# Reading a nanobody interface, substitution by substitution

The target is a putative quinol monooxygenase from Rhodococcus. Its site combines a helical stretch, bearing acidic and hydrophobic side chains, with a neighbouring strand.

Target sequence: MTVTTLARYEVDAESLQGVLDALLVAARLTRAEAGNLYFHAYVTDNDSIVLLEGWESQASLDEHRRTDHFQDVILGEIAPRLVSRAVETLHPAFEGEFS

Starting nanobody (VHH): QVQLVESGGGLVQPGGSLRLSCAASGFTLDDRGMYWVRQAPGKGPEWLSHMSTGGKFIKYTDSVKGRFTISRDNAKNTLYLQMNSLKPDDTAVYYCVALGTDLNWKFYWGQGTQVTVSS

Co-folded model of the target and the binder:
Amino acid sequence: MTVTTLARYEVDAESLQGVLDALLVAARLTRAEAGNLYFHAYVTDNDSIVLLEGWESQASLDEHRRTDHFQDVILGEIAPRLVSRAVETLHPAFEGEFS
Amino acid sequence: QVQLVESGGGLVQPGGSLRLSCAASGFTLDDRGMYWVRQAPGKGPEWLSHMSTGGKFIKYTDSVKGRFTISRDNAKNTLYLQMNSLKPDDTAVYYCVALGTDLNWKFYWGQGTQVTVSS
């Protein structure tokens, strides 16, 4: 079963570029993971960061959270710089007829 | 129940050394990302160091790189911060912090230990 997540990072203005620089490194490595379907990063008009991630399975997402780049970059560099982080699991609004 | 208890703080002269300890209970320290954070009076928290799950990756903020060393003893379930070449600017309450396992990364904080660097 595929897993889709939406994450929002809130950052202070002075931290935004540093978080984006680290996120680019993490995103490149994440997109290379076998179980990653996509990893999209956006900046909103209010300088929040939004991540939309697709994973082949819960197991693939669990493996992602054990990777070197997740532990080193996401948890080591990005997480301490965030004002807050919120994450949601998303489900397709339409099944069967939407492809 | 996650508990973290820091010790080893105190008064030290500039240039001196201290080793902080953080005794962990309610979880296996090796299974969590661990951090050292300090907070000086009237300032926001400063995240000093990170040790990843399993200890494979270690990072330091620039202000302490080369002077502070994070380490652990898995047999004692204890995290350490060796602080060398201490400066007055290092005066703060030092906290041991564990990453939670929830989706939003709740951080679990110890009570802190005071470090004062003064002549």

All structures and binding outcomes here are computed, not measured. Residues are numbered sequentially along each chain, not by an antibody scheme.

At the start, the binder's CDR2 loop lies along the target's helical stretch, from D68 to E77. Binder Y35 in CDR1 and W47 in the framework meet target P80, while CDR3 spans the helical stretch and the strand.

## Round 1

With L103F and F107Y in CDR3, would you expect a stronger or weaker binder? Weaker, by prediction, so the starting design stays.

Binder L103 hydrogen-bonds through its backbone to target R85, and binder F107 grazes target A79. One substitution adds bulk and the other a hydroxyl. The variant cannot be placed reliably on the target, and neither change can be singled out.

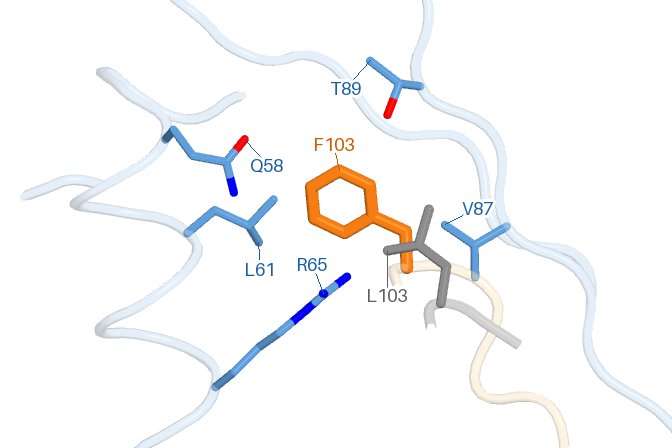
L103F near target R65, V87 and T89, with the old side chain gray, the new one orange and target residues blue. In every panel, a dashed line is a polar contact in that particular model; the text counts only contacts that most of the models share.

## Round 2

Does W105F in CDR3 compromise recognition of the target? Yes, predicted recognition suffers, and tryptophan stays.

Binder W105 rests against target F70, I74, L75, A79 and R85. With phenylalanine, no dependable binding arrangement emerges. The smaller ring probably covers too little of this mostly hydrophobic patch.

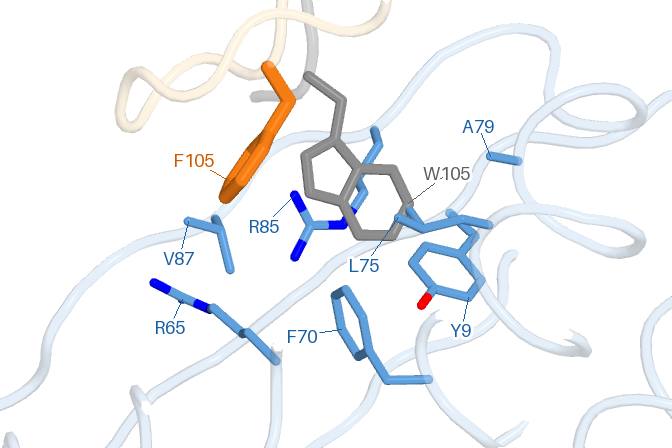
W105F laid onto the earlier design's pose, among target F70, L75, A79 and R85.

## Round 3

Is the N104I variant a poorer binder than the best design so far? Yes, it is predicted to be poorer, and is dropped.

In CDR3, N104 hydrogen-bonds to the backbone of target V87 in the strand. Isoleucine's side chain cannot make that bond, a plausible cause, although the variant's placement is uncertain.

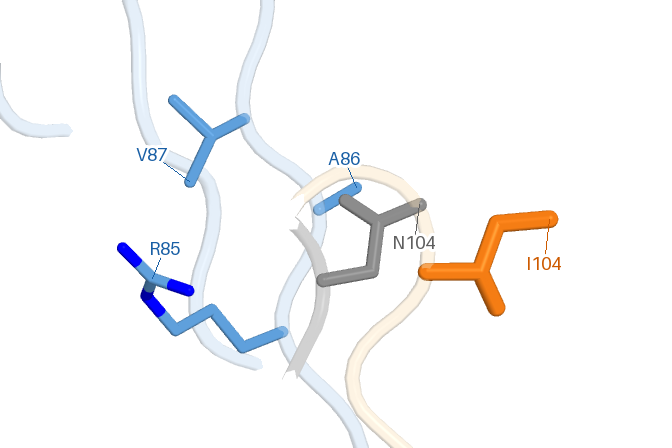
N104I beside target R85, A86 and V87.

## Round 4

With G100E and F107W in CDR3, does the binder gain or lose affinity? It gains a great deal of predicted affinity and becomes the best design so far.

Binder W107 packs against target A79, which phenylalanine only brushes. Position 100 has no steady target contact before or after, while binder T101 takes over from L99 against target L75. The larger ring's reach may explain the gain, but E100 could also help by shaping the loop.

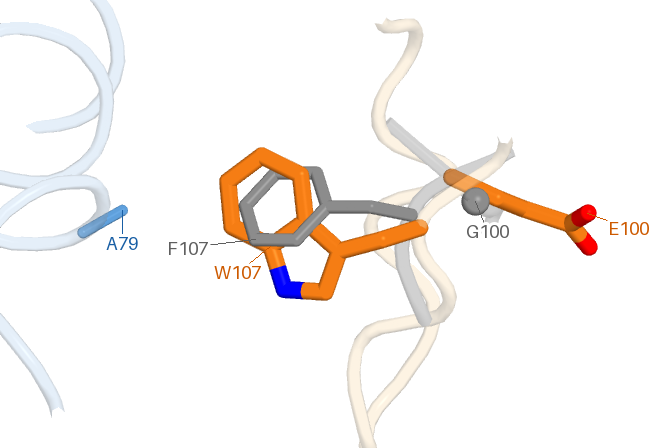
F107W and G100E, shown with target A79.

## Round 5

Would you call the binder stronger or weaker after K59H in CDR2? Much weaker, by prediction, so lysine stays.

Binder K59 lies against target G76 and forms salt bridges with target D72 and E77. Histidine still touches G76 and hydrogen-bonds to D72, but loses E77 and both bridges. Binder L99 also replaces T101 against target L75. A shorter, mostly neutral side chain seems a poor match for this acidic pair.

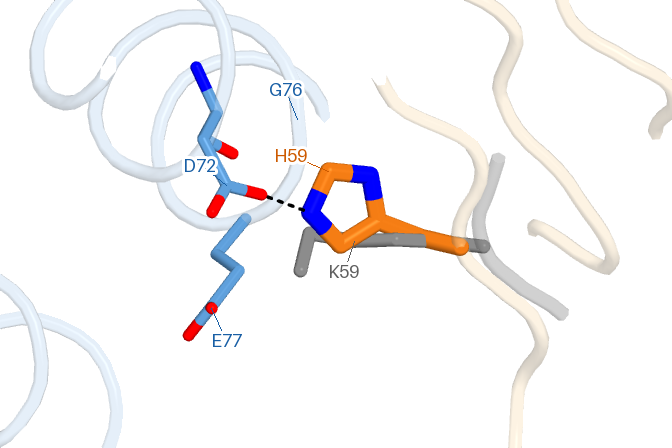
K59H beside target D72, G76 and E77.

## Round 6

Does D102G in CDR3 compromise recognition? No, predicted recognition improves, and the substitution is carried forward.

Binder D102 only skims target R85, and glycine skims both R65 and R85. Elsewhere, binder L99 regains its contact with target L75. Glycine's small size and flexibility may let the loop settle more comfortably.

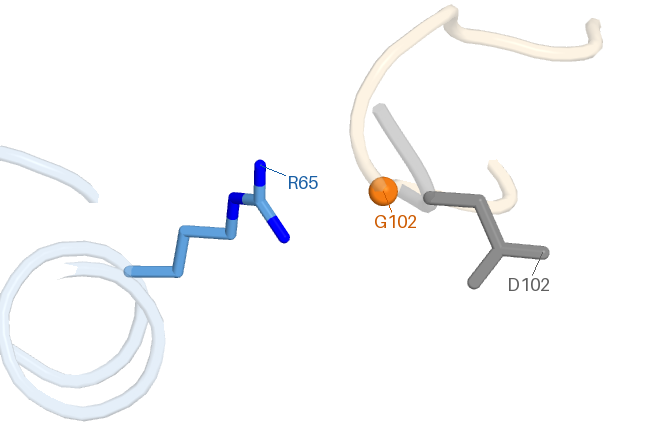
D102G near target R65.

## Round 7

Is the variant with H50K in CDR2 and N104V in CDR3 a poorer binder? Yes, it is predicted to be far poorer, and neither change is kept.

Binder H50 sits against target L75 and G76, while binder N104 touches target V87 and bonds to its backbone. The variant finds no convincing placement. Lysine may bring charge too near a hydrophobic surface, and valine lacks asparagine's hydrogen-bonding amide; either could hurt.

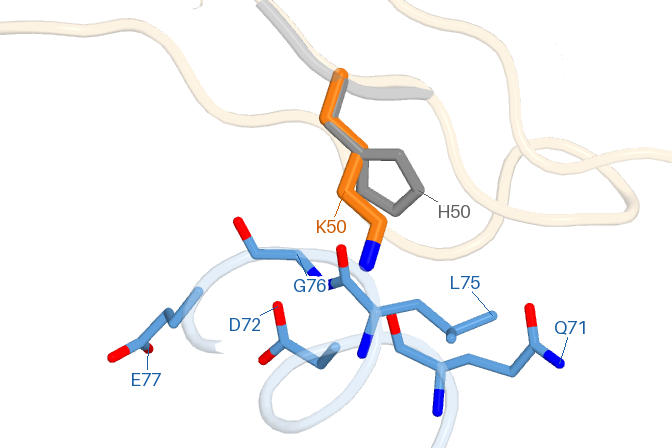
H50K laid onto the earlier design's pose, near target D72, L75 and G76.

## Round 8

Does T53I in CDR2 gain or lose affinity for the target? Neither; predicted affinity is about the same, and the best design so far keeps threonine.

Binder T53 hydrogen-bonds to target Q71 through both backbone and side chain. Isoleucine leans against Q71 instead, apparently an even trade of polar contact for packing.

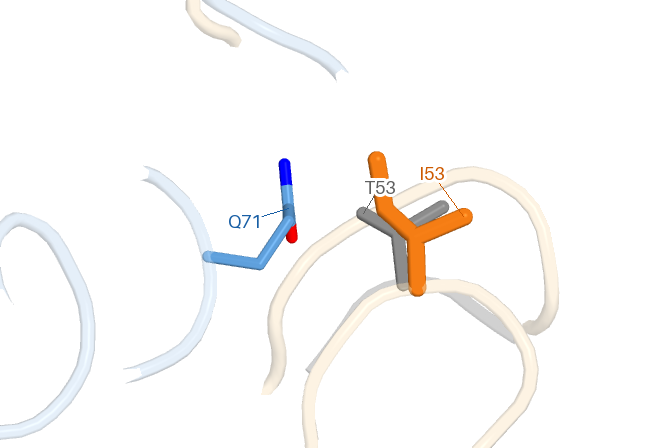
T53I beside target Q71.

## Round 9

With F57L in CDR2 and G102F in CDR3, would you expect a stronger or weaker binder? Far weaker, as modelled, so both are discarded.

The ring of binder F57 covers target D68, Q71 and D72, while binder G102 lightly touches target R65 and R85. The variant's contacts cannot be read reliably. Losing a broad ring at 57 or crowding the loop at 102 could each be responsible.

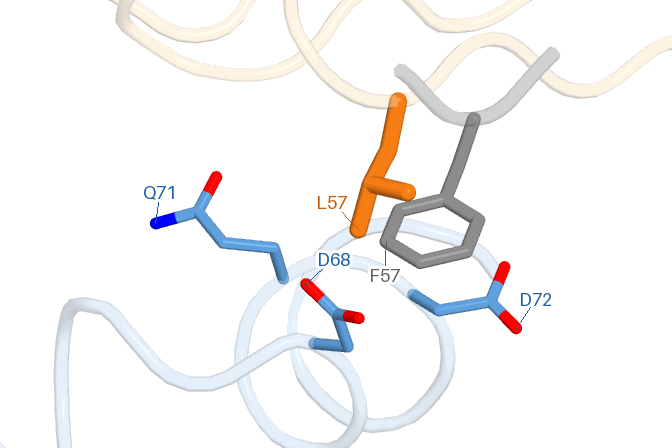
F57L beside target D68, Q71 and D72.

## Round 10

Do K59Y in CDR2 and N104V in CDR3 compromise recognition? Yes, predicted recognition falls sharply, and neither is kept.

Tyrosine cannot reproduce lysine's salt bridges to target D72 and E77, nor can valine supply asparagine's bond to the target V87 backbone. No trustworthy complex emerges. The result agrees with rounds 3 and 5, though each substitution's share is unknown.

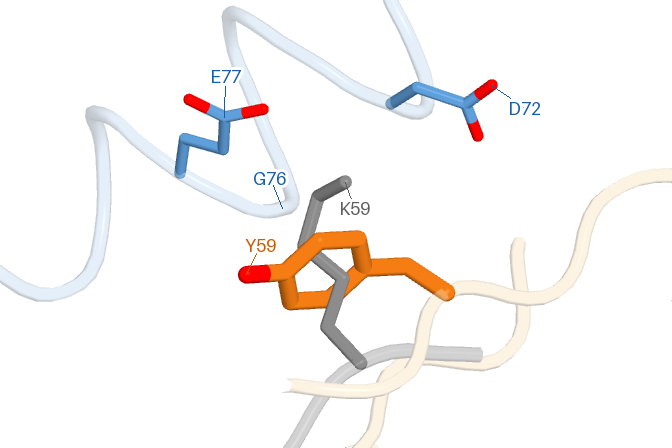
K59Y near target D72, G76 and E77.

## Round 11

Is the variant with N104M and W105D in CDR3 a poorer binder? Yes, far poorer by prediction, and it is set aside.

Binder M104 touches target A86 instead of V87. Binder D105 makes a salt bridge and a backbone hydrogen bond with target R85, but gives up tryptophan's contacts with target I74, L75 and A79.

Elsewhere, binder L103 gains a backbone bond to target V87 and contact with E88. Binder S52 meets target Q71, but binder T53 loses its bonds to that residue, and binder K56 its salt bridge to target D68. The new contacts apparently cannot repay these losses.

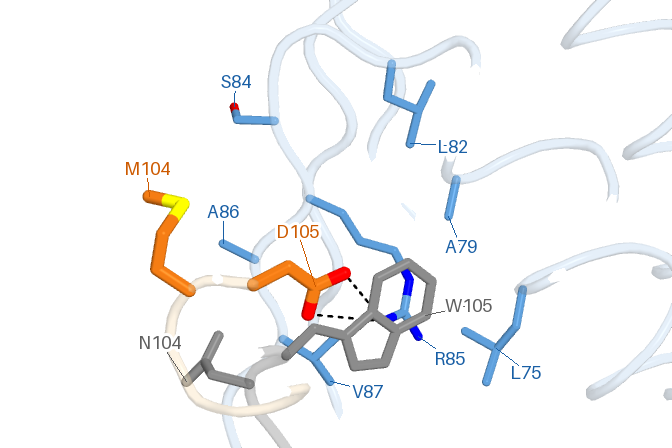
W105D and N104M among target L75, A79, R85, A86 and V87.

## Round 12

With R32W in CDR1 and T53A in CDR2, does the binder gain or lose affinity? It gains predicted affinity, and both substitutions join the best design so far.

Binder position 32 has no steady target contact with either side chain. Binder A53 keeps the backbone bond to target Q71 and loses the side-chain one. These contacts do not explain the gain, and neither substitution can claim it alone.

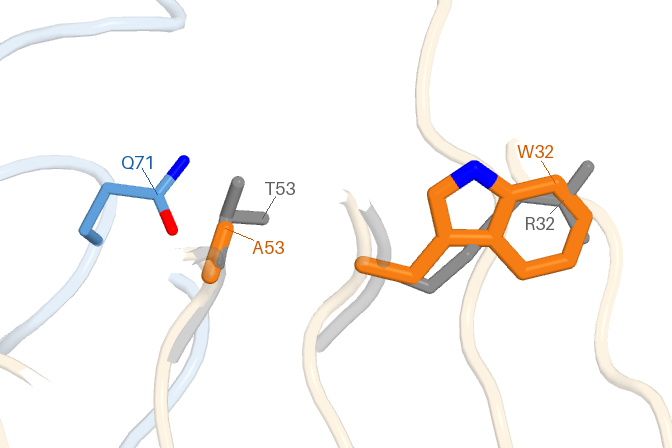
T53A and R32W, shown with target Q71.

## Round 13

Would H50V in CDR2 with T101K in CDR3 make a stronger or weaker binder? A much weaker one is predicted, so the pair is dropped.

Binder H50 and T101 both lie against target L75, and the histidine also meets target G76. The variant's position is unresolved. Valine may leave a gap, or lysine's charge may sit badly beside the leucine.

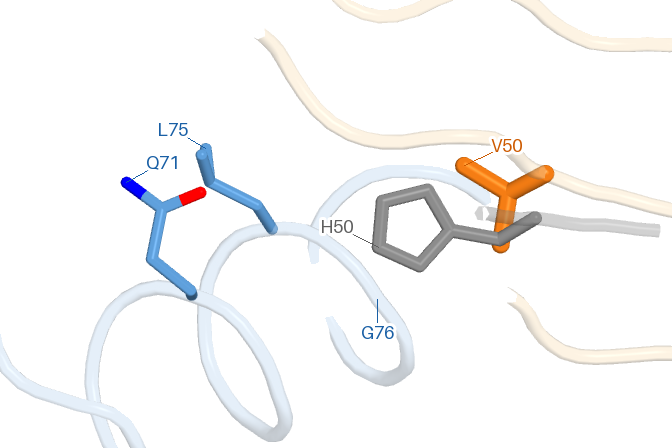
H50V near target Q71, L75 and G76.

## Round 14

Does Y35R in CDR1 compromise recognition? Yes, modelled recognition is severely compromised, and tyrosine stays.

Binder Y35 does two jobs, hydrogen-bonding to the backbone of target L75 and packing against target P80. Arginine yields no reliable complex. It can donate hydrogen bonds, but probably cannot replace a rigid aromatic ring against proline.

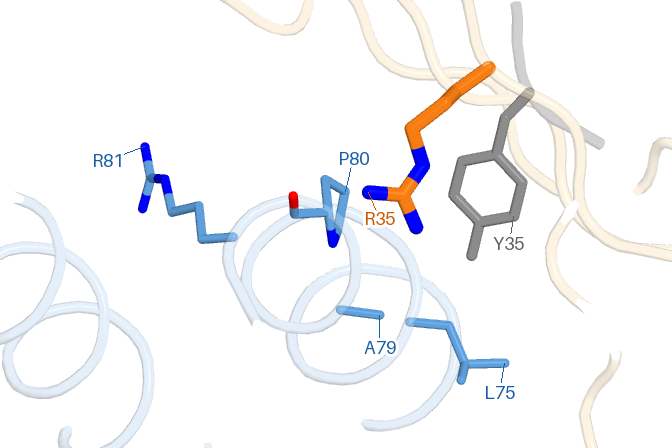
Y35R near target L75, A79, P80 and R81.

## Round 15

Is the variant with A53E in CDR2 and T101V in CDR3 a poorer binder? No, it is predicted to be about equivalent, and the best design so far is unchanged.

Binder E53 replaces alanine's backbone bond to target Q71 with a side-chain bond and packing. Binder V101 keeps the contact with target L75 and adds R65 and F70. Extra contacts need not improve a prediction, though opposing effects could be cancelling here.

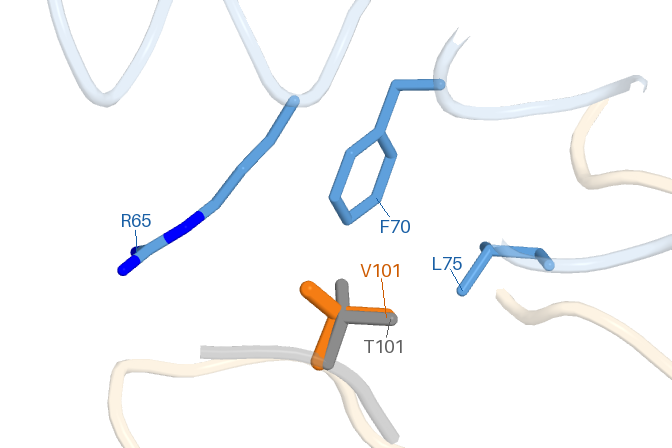
T101V beside target R65, F70 and L75.

## Round 16

Does H50E in CDR2 gain or lose affinity for the target? It loses a great deal of predicted affinity, so histidine stays.

Binder H50 fits against target L75 and G76, whereas the glutamate variant has no clear placement. Repulsion from target D72 and E77 may contribute. Loss of the ring's fit would also account for the lysine and valine variants, although those carry second substitutions.

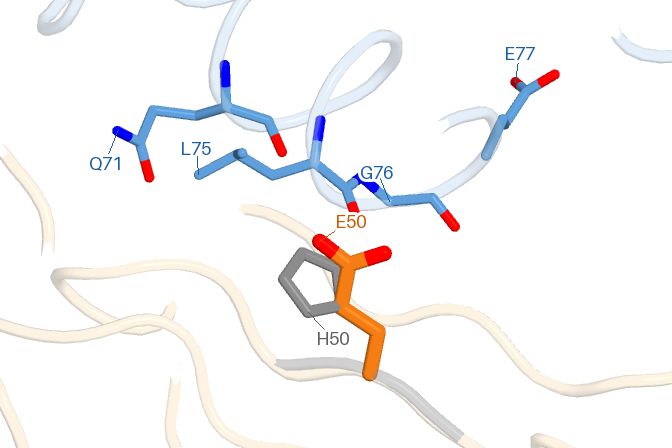
H50E laid onto the earlier design's pose, near target L75, G76 and E77.

## Round 17

With G102L and L103I in CDR3, would you expect a stronger or weaker binder? Far weaker, by prediction, and neither is kept.

In the best design so far, the backbones of binder G102 and L103 hydrogen-bond to target R65 and R85 respectively, and the leucine rests on target V87. Neither replacement holds a steady target contact. Added bulk at 102 or branching near the backbone at 103 may distort the loop.

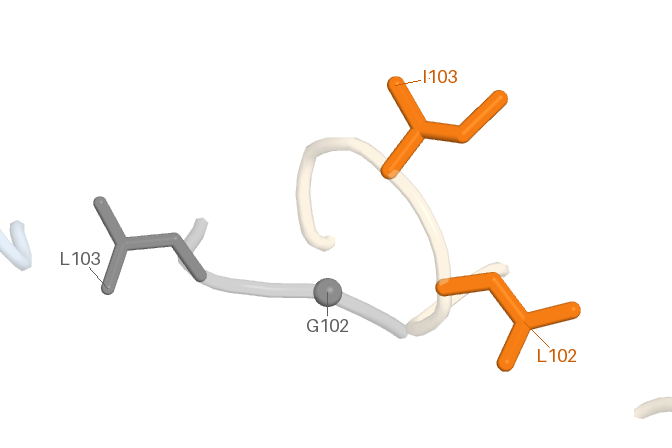
L103I and G102L, with the old binder laid onto the new pose and no target residue close enough to draw.

## The resulting design

The best design overall comes from round 12 and carries R32W, T53A, G100E, D102G and F107W. It is predicted to bind far better than the start, with a confidently modelled interface.

Final sequence: QVQLVESGGGLVQPGGSLRLSCAASGFTLDDWGMYWVRQAPGKGPEWLSHMSAGGKFIKYTDSVKGRFTISRDNAKNTLYLQMNSLKPDDTAVYYCVALETGLNWKWYWGQGTQVTVSS

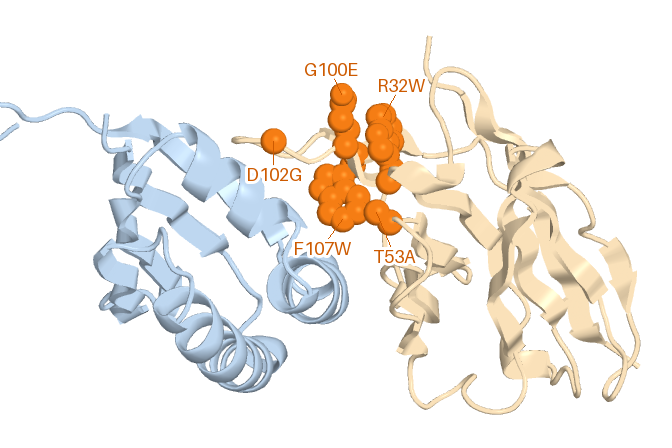
The whole final complex, with the target pale blue, the binder pale orange and side chains that differ from the start as orange spheres.

## What this target wants from a binder

The predictions favor rings around target L75, A79 and P80: tyrosine at binder position 35, histidine at 50 and tryptophan at 105. Binder W47 and W107 extend this cover, though the first is never varied and the second arrives together with E100.

Around that patch, they favor a long, positive side chain at binder 59 for target D72 and E77, and asparagine at binder 104 for the target V87 backbone. Binder K56 and F57 meet target D68, but neither is tested alone. Glycine is preferred at binder 102, with leucine retained beside it, while position 53 appears to tolerate varied side chains facing target Q71.

The predictions argue against shrinking binder W105, putting charged residues at 35 or 50, removing the charge at 59, or making 104 hydrophobic. Bulk at 102 also looks unfavorable, though that evidence comes only from paired substitutions.